Side-chain replacements in a nanobody designed against YhcF

The target is YhcF, a DNA-binding transcriptional regulator of the GntR family from Actinomycetes. Its sequence, which may cover a single domain, is: MFDDRSPIYRQIAEHIKADVLSEALKGDEQVMSTNQYAAFYRINPATAAKAFQQLVDEGVLYKKRGIGMFVSPDARDALRAGRREGFFTDVVDPMVNEAKAIGISLDDVIERIKGEM

The site combines helical surface with adjoining loop residues. The binder is a nanobody, numbered sequentially along its chain, with the starting sequence: QVQLQESGGGLVQAGGSLRLSCAASGRLTDRSALGWYRQAPGKEREFVATINWRGIANYADSVKGRFTISRDNAKNTVYLQMNSLKPEDTAVYYCAAKELKSLIQVAKKPEQMDYWGQGTQVTVSS

In silico complex, binder last:
């Protein structure tokens, strides 16, 4: 399902990256072609192609000529490294700012985090 | 637990046709791929065709244009229509199923399959 907060091709790329991070897709596994993906989700083939090309450029997918599209063996590790580099800036800091904005003490946040340990 | 039961195998002359059926019972999710594989004597089991729950099909090059895979989701049944049969199509044909964890996964390799049927013999005489 796609929303209107970002371009469709970026949402496609993010869904595939999520599958790689969770190991729903593993290295060297075959995925749909861009045409199959477009038909499956009933979207513009050019949009699907743009998303898949971005993933190839980023090293998440690779193409075997005449065979199909595959998950790169290094994709999960590279994605994890990138997510770790941005974790505090992109996830923690916004959470802390929201807690402050709505009056939740950081002690309460810490207590909640400890409860998940 | 999923159980798969093939039927429709037999002896046919070259150029002839057969239609294989495979009924799936038990708890198979509606996000599954169903497929057909075959194993000739002394050879490894090889991919023939697979189809996902929305009808996206993939075929081995050796059978394209001759074989058609289809599925009836209401009956949890997959079919393989085999036309223009050749002696080299002689094999035990196995139905297989994979519960897909990713919506875009294409499962072709036998080792990716979660469930297997017992097999049905297809023999094509020259």
């Amino acid at each position: 399902m796609f929303d209107d907060r970002s371009p469709i091709y970026r949402q496609i790329a993010e869904h595939i990256k999520a599958d790689v991070l969770s190991e729903a897709l593993k290295g060297d596994e075959q995925v749909m072609s861009t045409n199959q993906y477009a038909a499956f989700y009933r979207i513009n083939p050019a949009t699907a192609a743009k998303a898949f090309q971005q993933l190839v450029d980023e090293g998440v997918l690779y193409k075997k000529r005449g065979i199909g599209m595959f998950v790169s063996p290094d994709a999960r590790d590279a994605l994890r490294a990138g997510r770790r580099e941005g974790f505090f800036t992109d996830v923690v800091d916004p959470m802390v700012n929201e807690a402050k904005a709505i009056g939740i003490s950081l002690d309460d946040v810490i207590e909640r985090i400890k409860g998940e340990m | 637990q999923v159980q798969l039961q093939e039927s429709g195998g037999g002896l046919v002359q070259a150029g002839g046709s057969l239609r294989l059926s495979c009924a799936a019972s038990g708890r198979l999710t509606d996000r599954s791929a169903l497929g057909w594989y075959r194993q000739a004597p002394g050879k490894e089991r090889e991919f023939v065709a697979t189809i996902n729950w929305r009808g996206i099909a993939n075929y081995a090059d050796s059978v394209k244009g001759r074989f058609t895979i289809s599925r009836d989701n209401a009956k949890n049944t997959v079919y393989l229509q085999m036309n223009s049969l050749k002696p080299e199509d002689t094999a035990v044909y196995y139905c297989a199923a994979k519960e897909l964890k990713s919506l875009i996964q294409v499962a072709k390799k036998p080792e990716q399959m979660d469930y297997w049927g017992q097999g049905t013999q297809v023999t094509v005489s020259s």

All structures and outcomes described here are computed, and none has been confirmed by experiment. In the starting model, the binder's CDR3 loop lies along target residues Ala24 to Met32 and reaches the helical residues Ile16, Asp19, Tyr37 and Tyr41. From CDR2, binder residues Arg54 and Ile56 rest against target Phe40. Each mutant is built from and compared with the running best, initially this starting design.

The first mutant has lysine in place of Ala107, a CDR3 residue with no consistent target contact. It is a far poorer predicted binder, and no reliable bound arrangement emerges. The loop may be unable to accommodate a long, charged side chain here, although no contacts are available to confirm this.

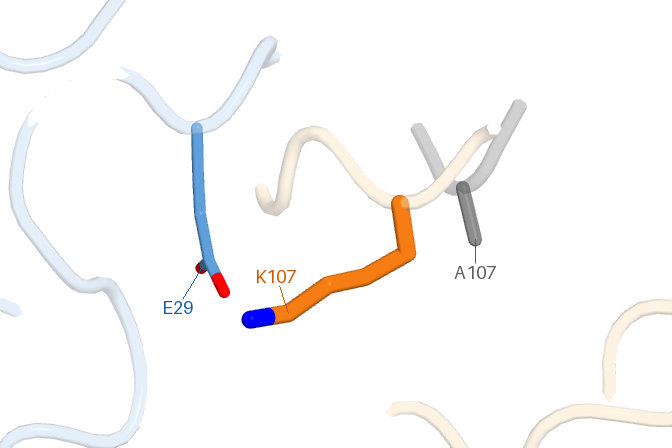
Lysine in place of binder Ala107 near target Glu29, overlaid on the earlier design's pose, with the old side chain gray, the new one orange and the target blue. Here and below, any dashes link polar atoms that lie close in one sampled model; the text goes by what most predictions agree on, which may be fewer bonds.

The second mutant puts arginine in place of Lys101, which touches target Ala24, and proline in place of the non-contacting Ala107, both in CDR3. It scores above the start and becomes the running best. Arg101 keeps the Ala24 contact, hydrogen-bonds to the backbone of target Glu23 and Ala24, and forms a salt bridge with Glu29, despite approaching the like-charged Lys26. Binder Leu103 shifts from target Tyr41 to Phe40. Pro107 makes no steady contact but may stiffen the loop, so the gain cannot be assigned to arginine alone.

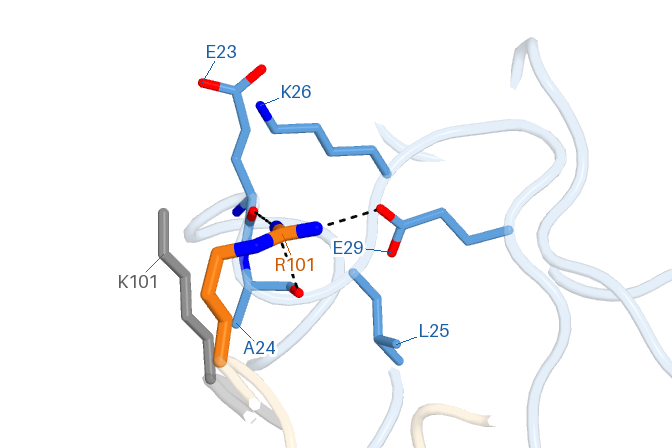
Arginine in place of binder Lys101, with target Glu23, Ala24, Lys26 and Glu29.

Glutamine in place of Asn58 is next combined with threonine in place of Ile104. Asn58, in CDR2, hydrogen-bonds to target Gln36. Ile104, in CDR3, nestles among target Ile16, Leu25, Val31, Met32 and Tyr37 and shares a backbone hydrogen bond with Met32. The mutant comes out far behind in the prediction and cannot be placed confidently on the target. A smaller, polar side chain probably suits this hydrophobic pocket poorly, though Gln58 may contribute.

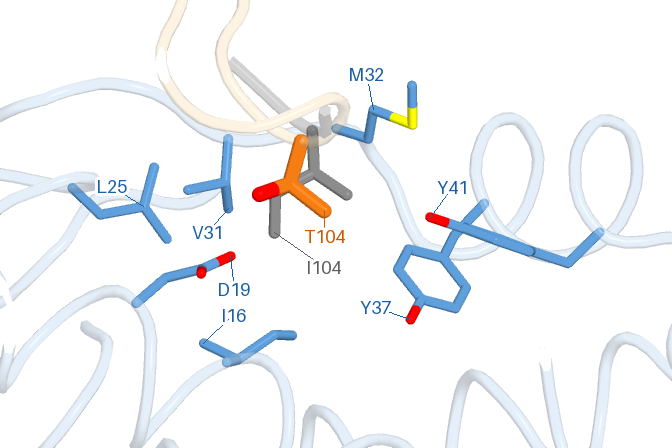
Threonine in place of binder Ile104, among target Ile16, Leu25, Val31, Met32 and Tyr37.

In CDR1, isoleucine in place of Leu28 alters a residue that has no steady hold on the target. The replacement is predicted to be beneficial and is carried forward. Ile28 also lacks a regular partner, but binder Asn52 now touches target Phe40. An indirect adjustment of the neighbouring loops is a possible explanation.

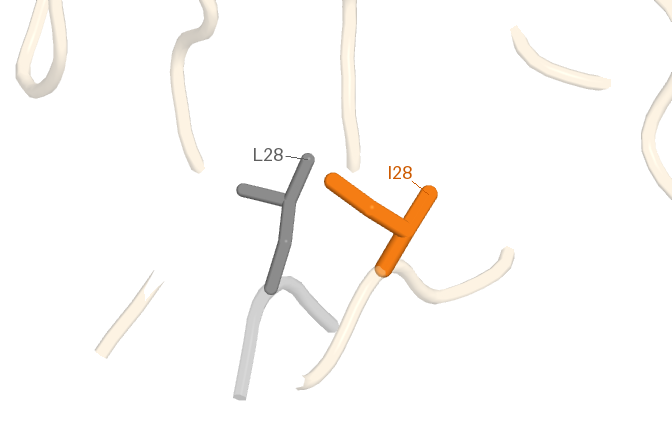
Isoleucine in place of binder Leu28, with no target residue close enough to draw.

Glycine in place of Lys108 removes a CDR3 side chain that lies against target Gln30. This mutant scores below the running best. Gly108 has no lasting contact, and both the lost packing and the greater backbone freedom of glycine could account for the cost.

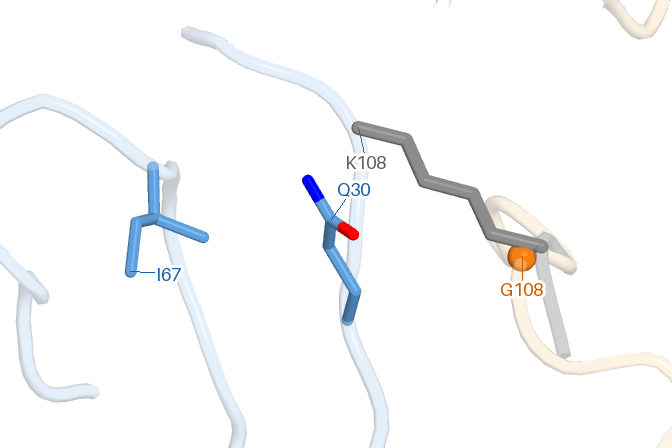
Glycine in place of binder Lys108, with target Gln30 and Ile67.

Another CDR3 mutant has lysine in place of Arg101 and threonine in place of Val106. Arg101 engages target Ala24, Lys26 and Glu29, while Val106 pairs its backbone with target Gln30 and presses against Gln30, Val31 and Met32. The combination is expected to hurt severely. Lys101 loses the salt bridge and the hydrogen bond to Ala24 but remains near the positive charge of Lys26. Thr106 keeps the backbone pairing and adds hydrogen bonds to the backbone of Gln30 and Val31, and binder Ser102 and Gln105 also gain contacts. These additions apparently fail to offset the loss of arginine, the placement of a hydroxyl against nonpolar side chains, or both.

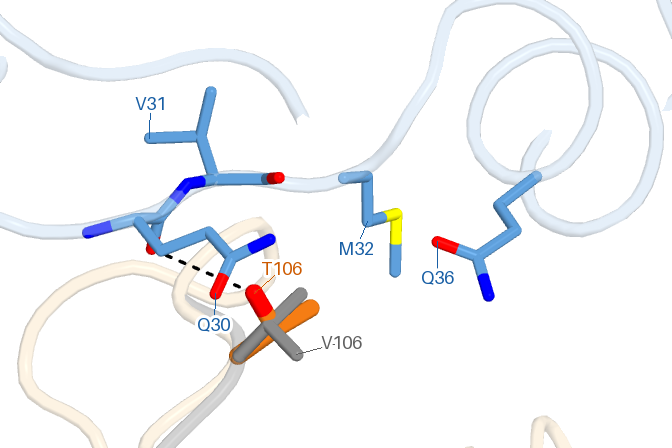
Threonine in place of binder Val106, with target Gln30, Val31, Met32 and Gln36.

Leucine in place of Arg101, the partner of target Glu29, is then paired with isoleucine in place of Leu103, which touches target Phe40. The result is a much poorer predicted binder. Leu101 retains only packing against target Ala24. Ile103 reaches both Phe40 and Tyr41, but binder Asn52 loses its contact with Phe40 and binder Arg54 its hydrogen bond to that residue's backbone. The missing polar interactions at position 101 are a plausible cause, as is the disturbance around Phe40.

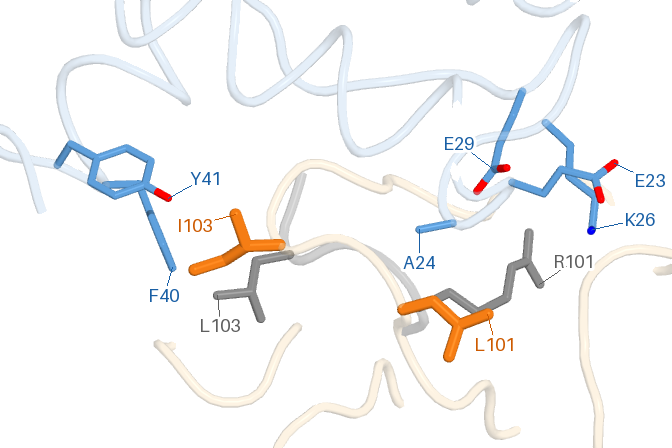
Leucine in place of binder Arg101 and isoleucine in place of Leu103, with target Ala24, Lys26, Glu29, Phe40 and Tyr41.

Isoleucine in place of Ser102 changes a CDR3 residue that hydrogen-bonds to target Asp19 and sits against Ala24 and Leu25. This single replacement is predicted to be strongly deleterious, leaving no dependable model of the complex. Isoleucine lacks the hydroxyl and is probably too bulky for the space that serine occupies.

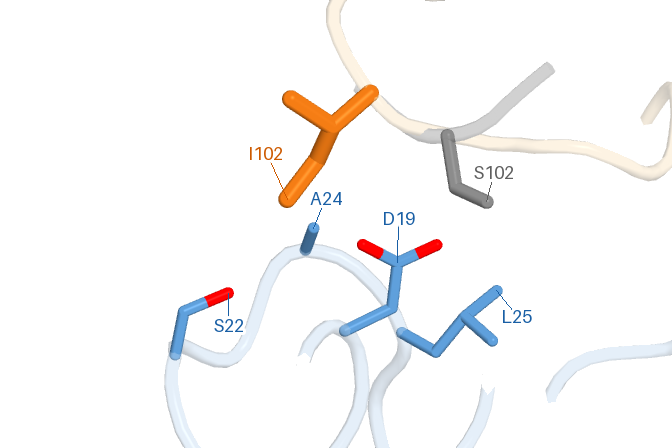
Isoleucine in place of binder Ser102, overlaid on the earlier design's pose, with target Asp19, Ser22, Ala24 and Leu25.

The next mutant carries threonine in place of Ala57 in CDR2 and arginine in place of Lys109 in CDR3. Ala57 only grazes target Gln36, and Lys109 has no regular partner. The pair comes out behind in the prediction. Thr57 still grazes Gln36 and Arg109 just reaches target Asp28, so the contacts do not explain the decline.

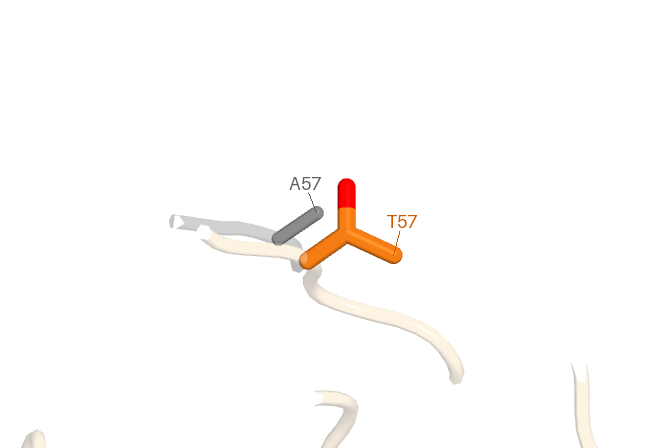
Threonine in place of binder Ala57, with no target residue near enough to show.

Aspartate in place of Asn52, a CDR2 neighbour of target Phe40, is tested with tyrosine in place of Ile104, the occupant of the hydrophobic pocket. The mutant scores far below the running best, and its position on the target is uncertain. Tyrosine may overfill a pocket that threonine would underfill, although a charge beside Phe40 could also be costly.

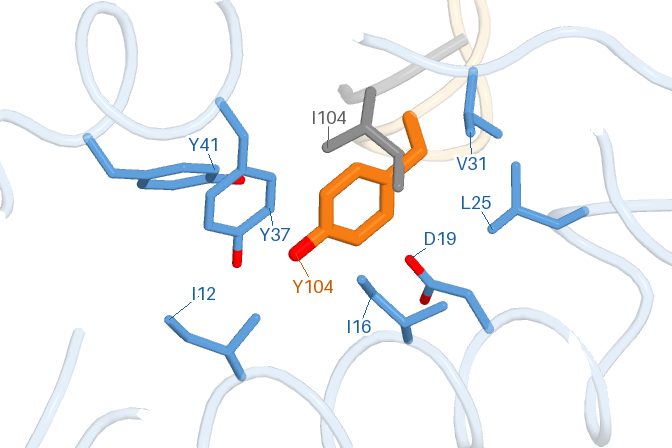
Tyrosine in place of binder Ile104, overlaid on the earlier design's pose, with target Ile16, Leu25, Val31, Tyr37 and Tyr41.

Within CDR3, arginine in place of Gln105 accompanies leucine in place of Gln112. Gln105 hydrogen-bonds to target Glu29, whereas Gln112 makes no consistent contact. Together they are expected to hurt greatly, and no convincing complex is obtained. A second arginine may crowd binder Arg101 around Glu29, but an effect of Leu112 on loop shape cannot be excluded.

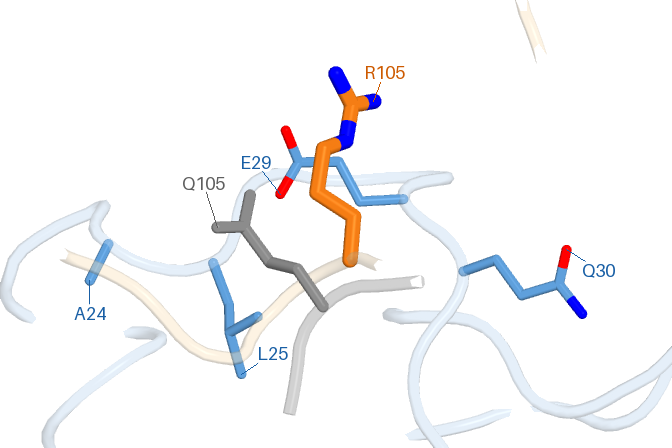
Arginine in place of binder Gln105, overlaid on the earlier design's pose, with target Ala24, Leu25, Glu29 and Gln30.

Leucine in place of Ile56 moves the branch point of a CDR2 side chain that rests on target Gln36, Ala39 and Phe40. This mutant is a poorer predicted binder. Leu56 touches target Met32 and Gln36 instead, and binder Asn52 and Leu103 also lose contact with Phe40. The shape of isoleucine thus seems to support packing around the aromatic ring.

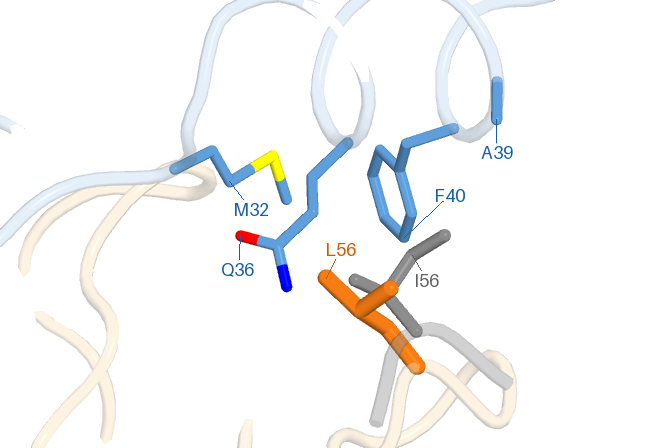
Leucine in place of binder Ile56, with target Met32, Gln36, Ala39 and Phe40.

Phenylalanine in place of Asn52, beside target Phe40, is combined with threonine in place of Val106, which runs along target Gln30 to Met32. The prediction puts this mutant far behind. Phe52 contacts Met32 rather than Phe40, and Thr106 again adds hydrogen bonds to the target backbone. Both mutants containing Thr106 fare badly, which suggests a preference for nonpolar valine, though neither isolates it.

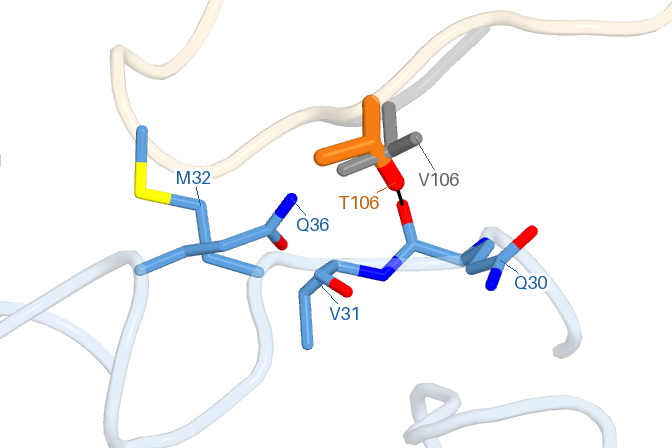
Threonine in place of binder Val106, beside target Gln30, Val31, Met32 and Gln36.

Aspartate in place of Asn58 and arginine in place of Lys108 alter the partners of target Gln36 and Gln30, respectively. The pair is predicted to be highly deleterious. Asp58 keeps its hydrogen bond, but Arg108 scarcely reaches Gln30. Binder Arg54 loses its hydrogen bond to target Phe40, while binder Ile56 and Val106 lose packing against Gln36 and Gln30. These scattered losses suggest that even conservative replacements can unsettle the fit of both loops.

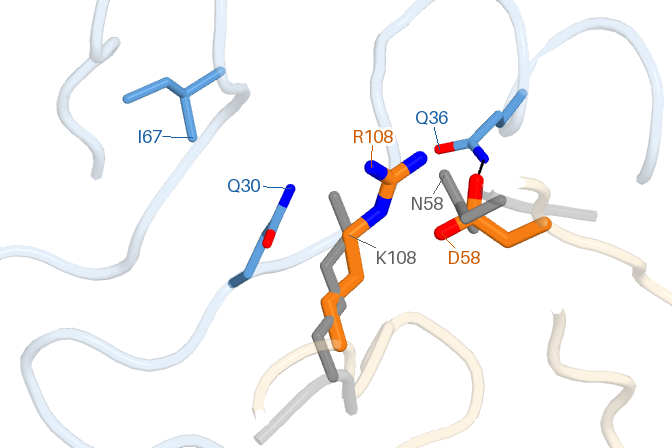
Arginine in place of binder Lys108 and aspartate in place of Asn58, with target Gln30, Gln36 and Ile67.

Threonine in place of Ser32 adds a methyl group to a CDR1 residue without steady target contact. The mutant scores above the running best and replaces it. Thr32 makes no steady contact either, so the interface offers no direct explanation.

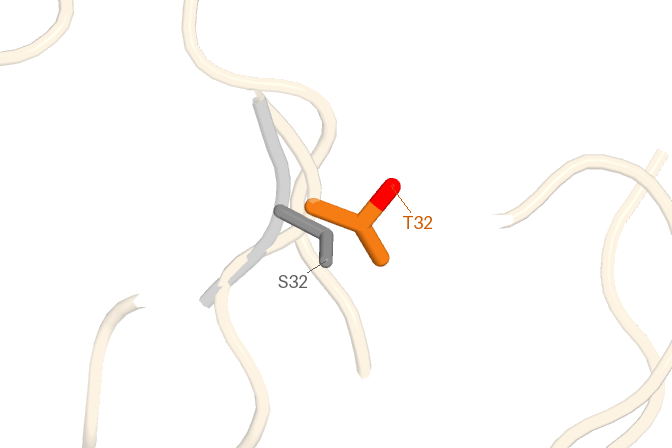
Threonine in place of binder Ser32, with no target residue within drawing range.

The best design overall carries Ile28, Thr32, Arg101 and Pro107 and is a far better predicted binder than the start, with a confidently modelled interface. Its sequence is: QVQLQESGGGLVQAGGSLRLSCAASGRITDRTALGWYRQAPGKEREFVATINWRGIANYADSVKGRFTISRDNAKNTVYLQMNSLKPEDTAVYYCAAKELRSLIQVPKKPEQMDYWGQGTQVTVSS

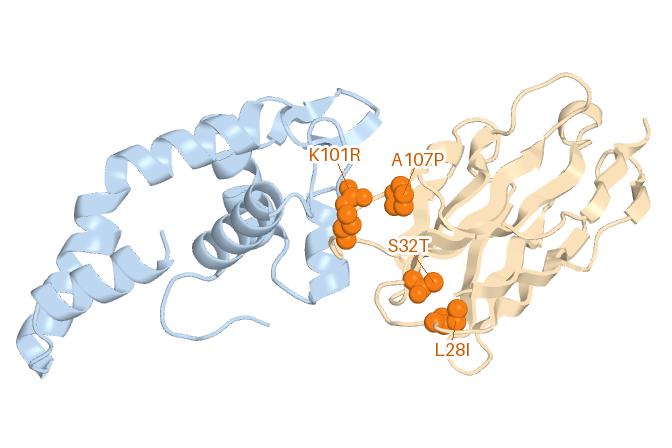
The final complex, with the target pale blue, the binder pale orange and side chains that differ from the start as orange spheres.

The predictions favor a CDR3 that pairs its backbone with target Gln30 and Met32 and presents medium-sized nonpolar side chains, Ile104 in the pocket and Val106 alongside. Around this core they favor a small hydrogen-bonding Ser102 facing target Asp19, Arg101 and Gln105 facing target Glu29, and Lys108 against target Gln30. At the second patch, binder Asn52, Trp53, Arg54, Ile56 and Leu103 surround target Phe40, while binder Ala57 and Asn58 hydrogen-bond to target Gln36. Outside the contact surface, beta-branched residues are preferred at binder positions 28 and 32, and proline is compatible with position 107.

Single replacements argue against a bulky nonpolar residue at binder position 102, lysine at 107, glycine at 108 and leucine at 56. Less certainly, because the evidence comes from paired replacements, the predictions also disfavor giving up Arg101, putting a polar or oversized residue at 104, adding positive charge at 105 and introducing a hydroxyl at 106.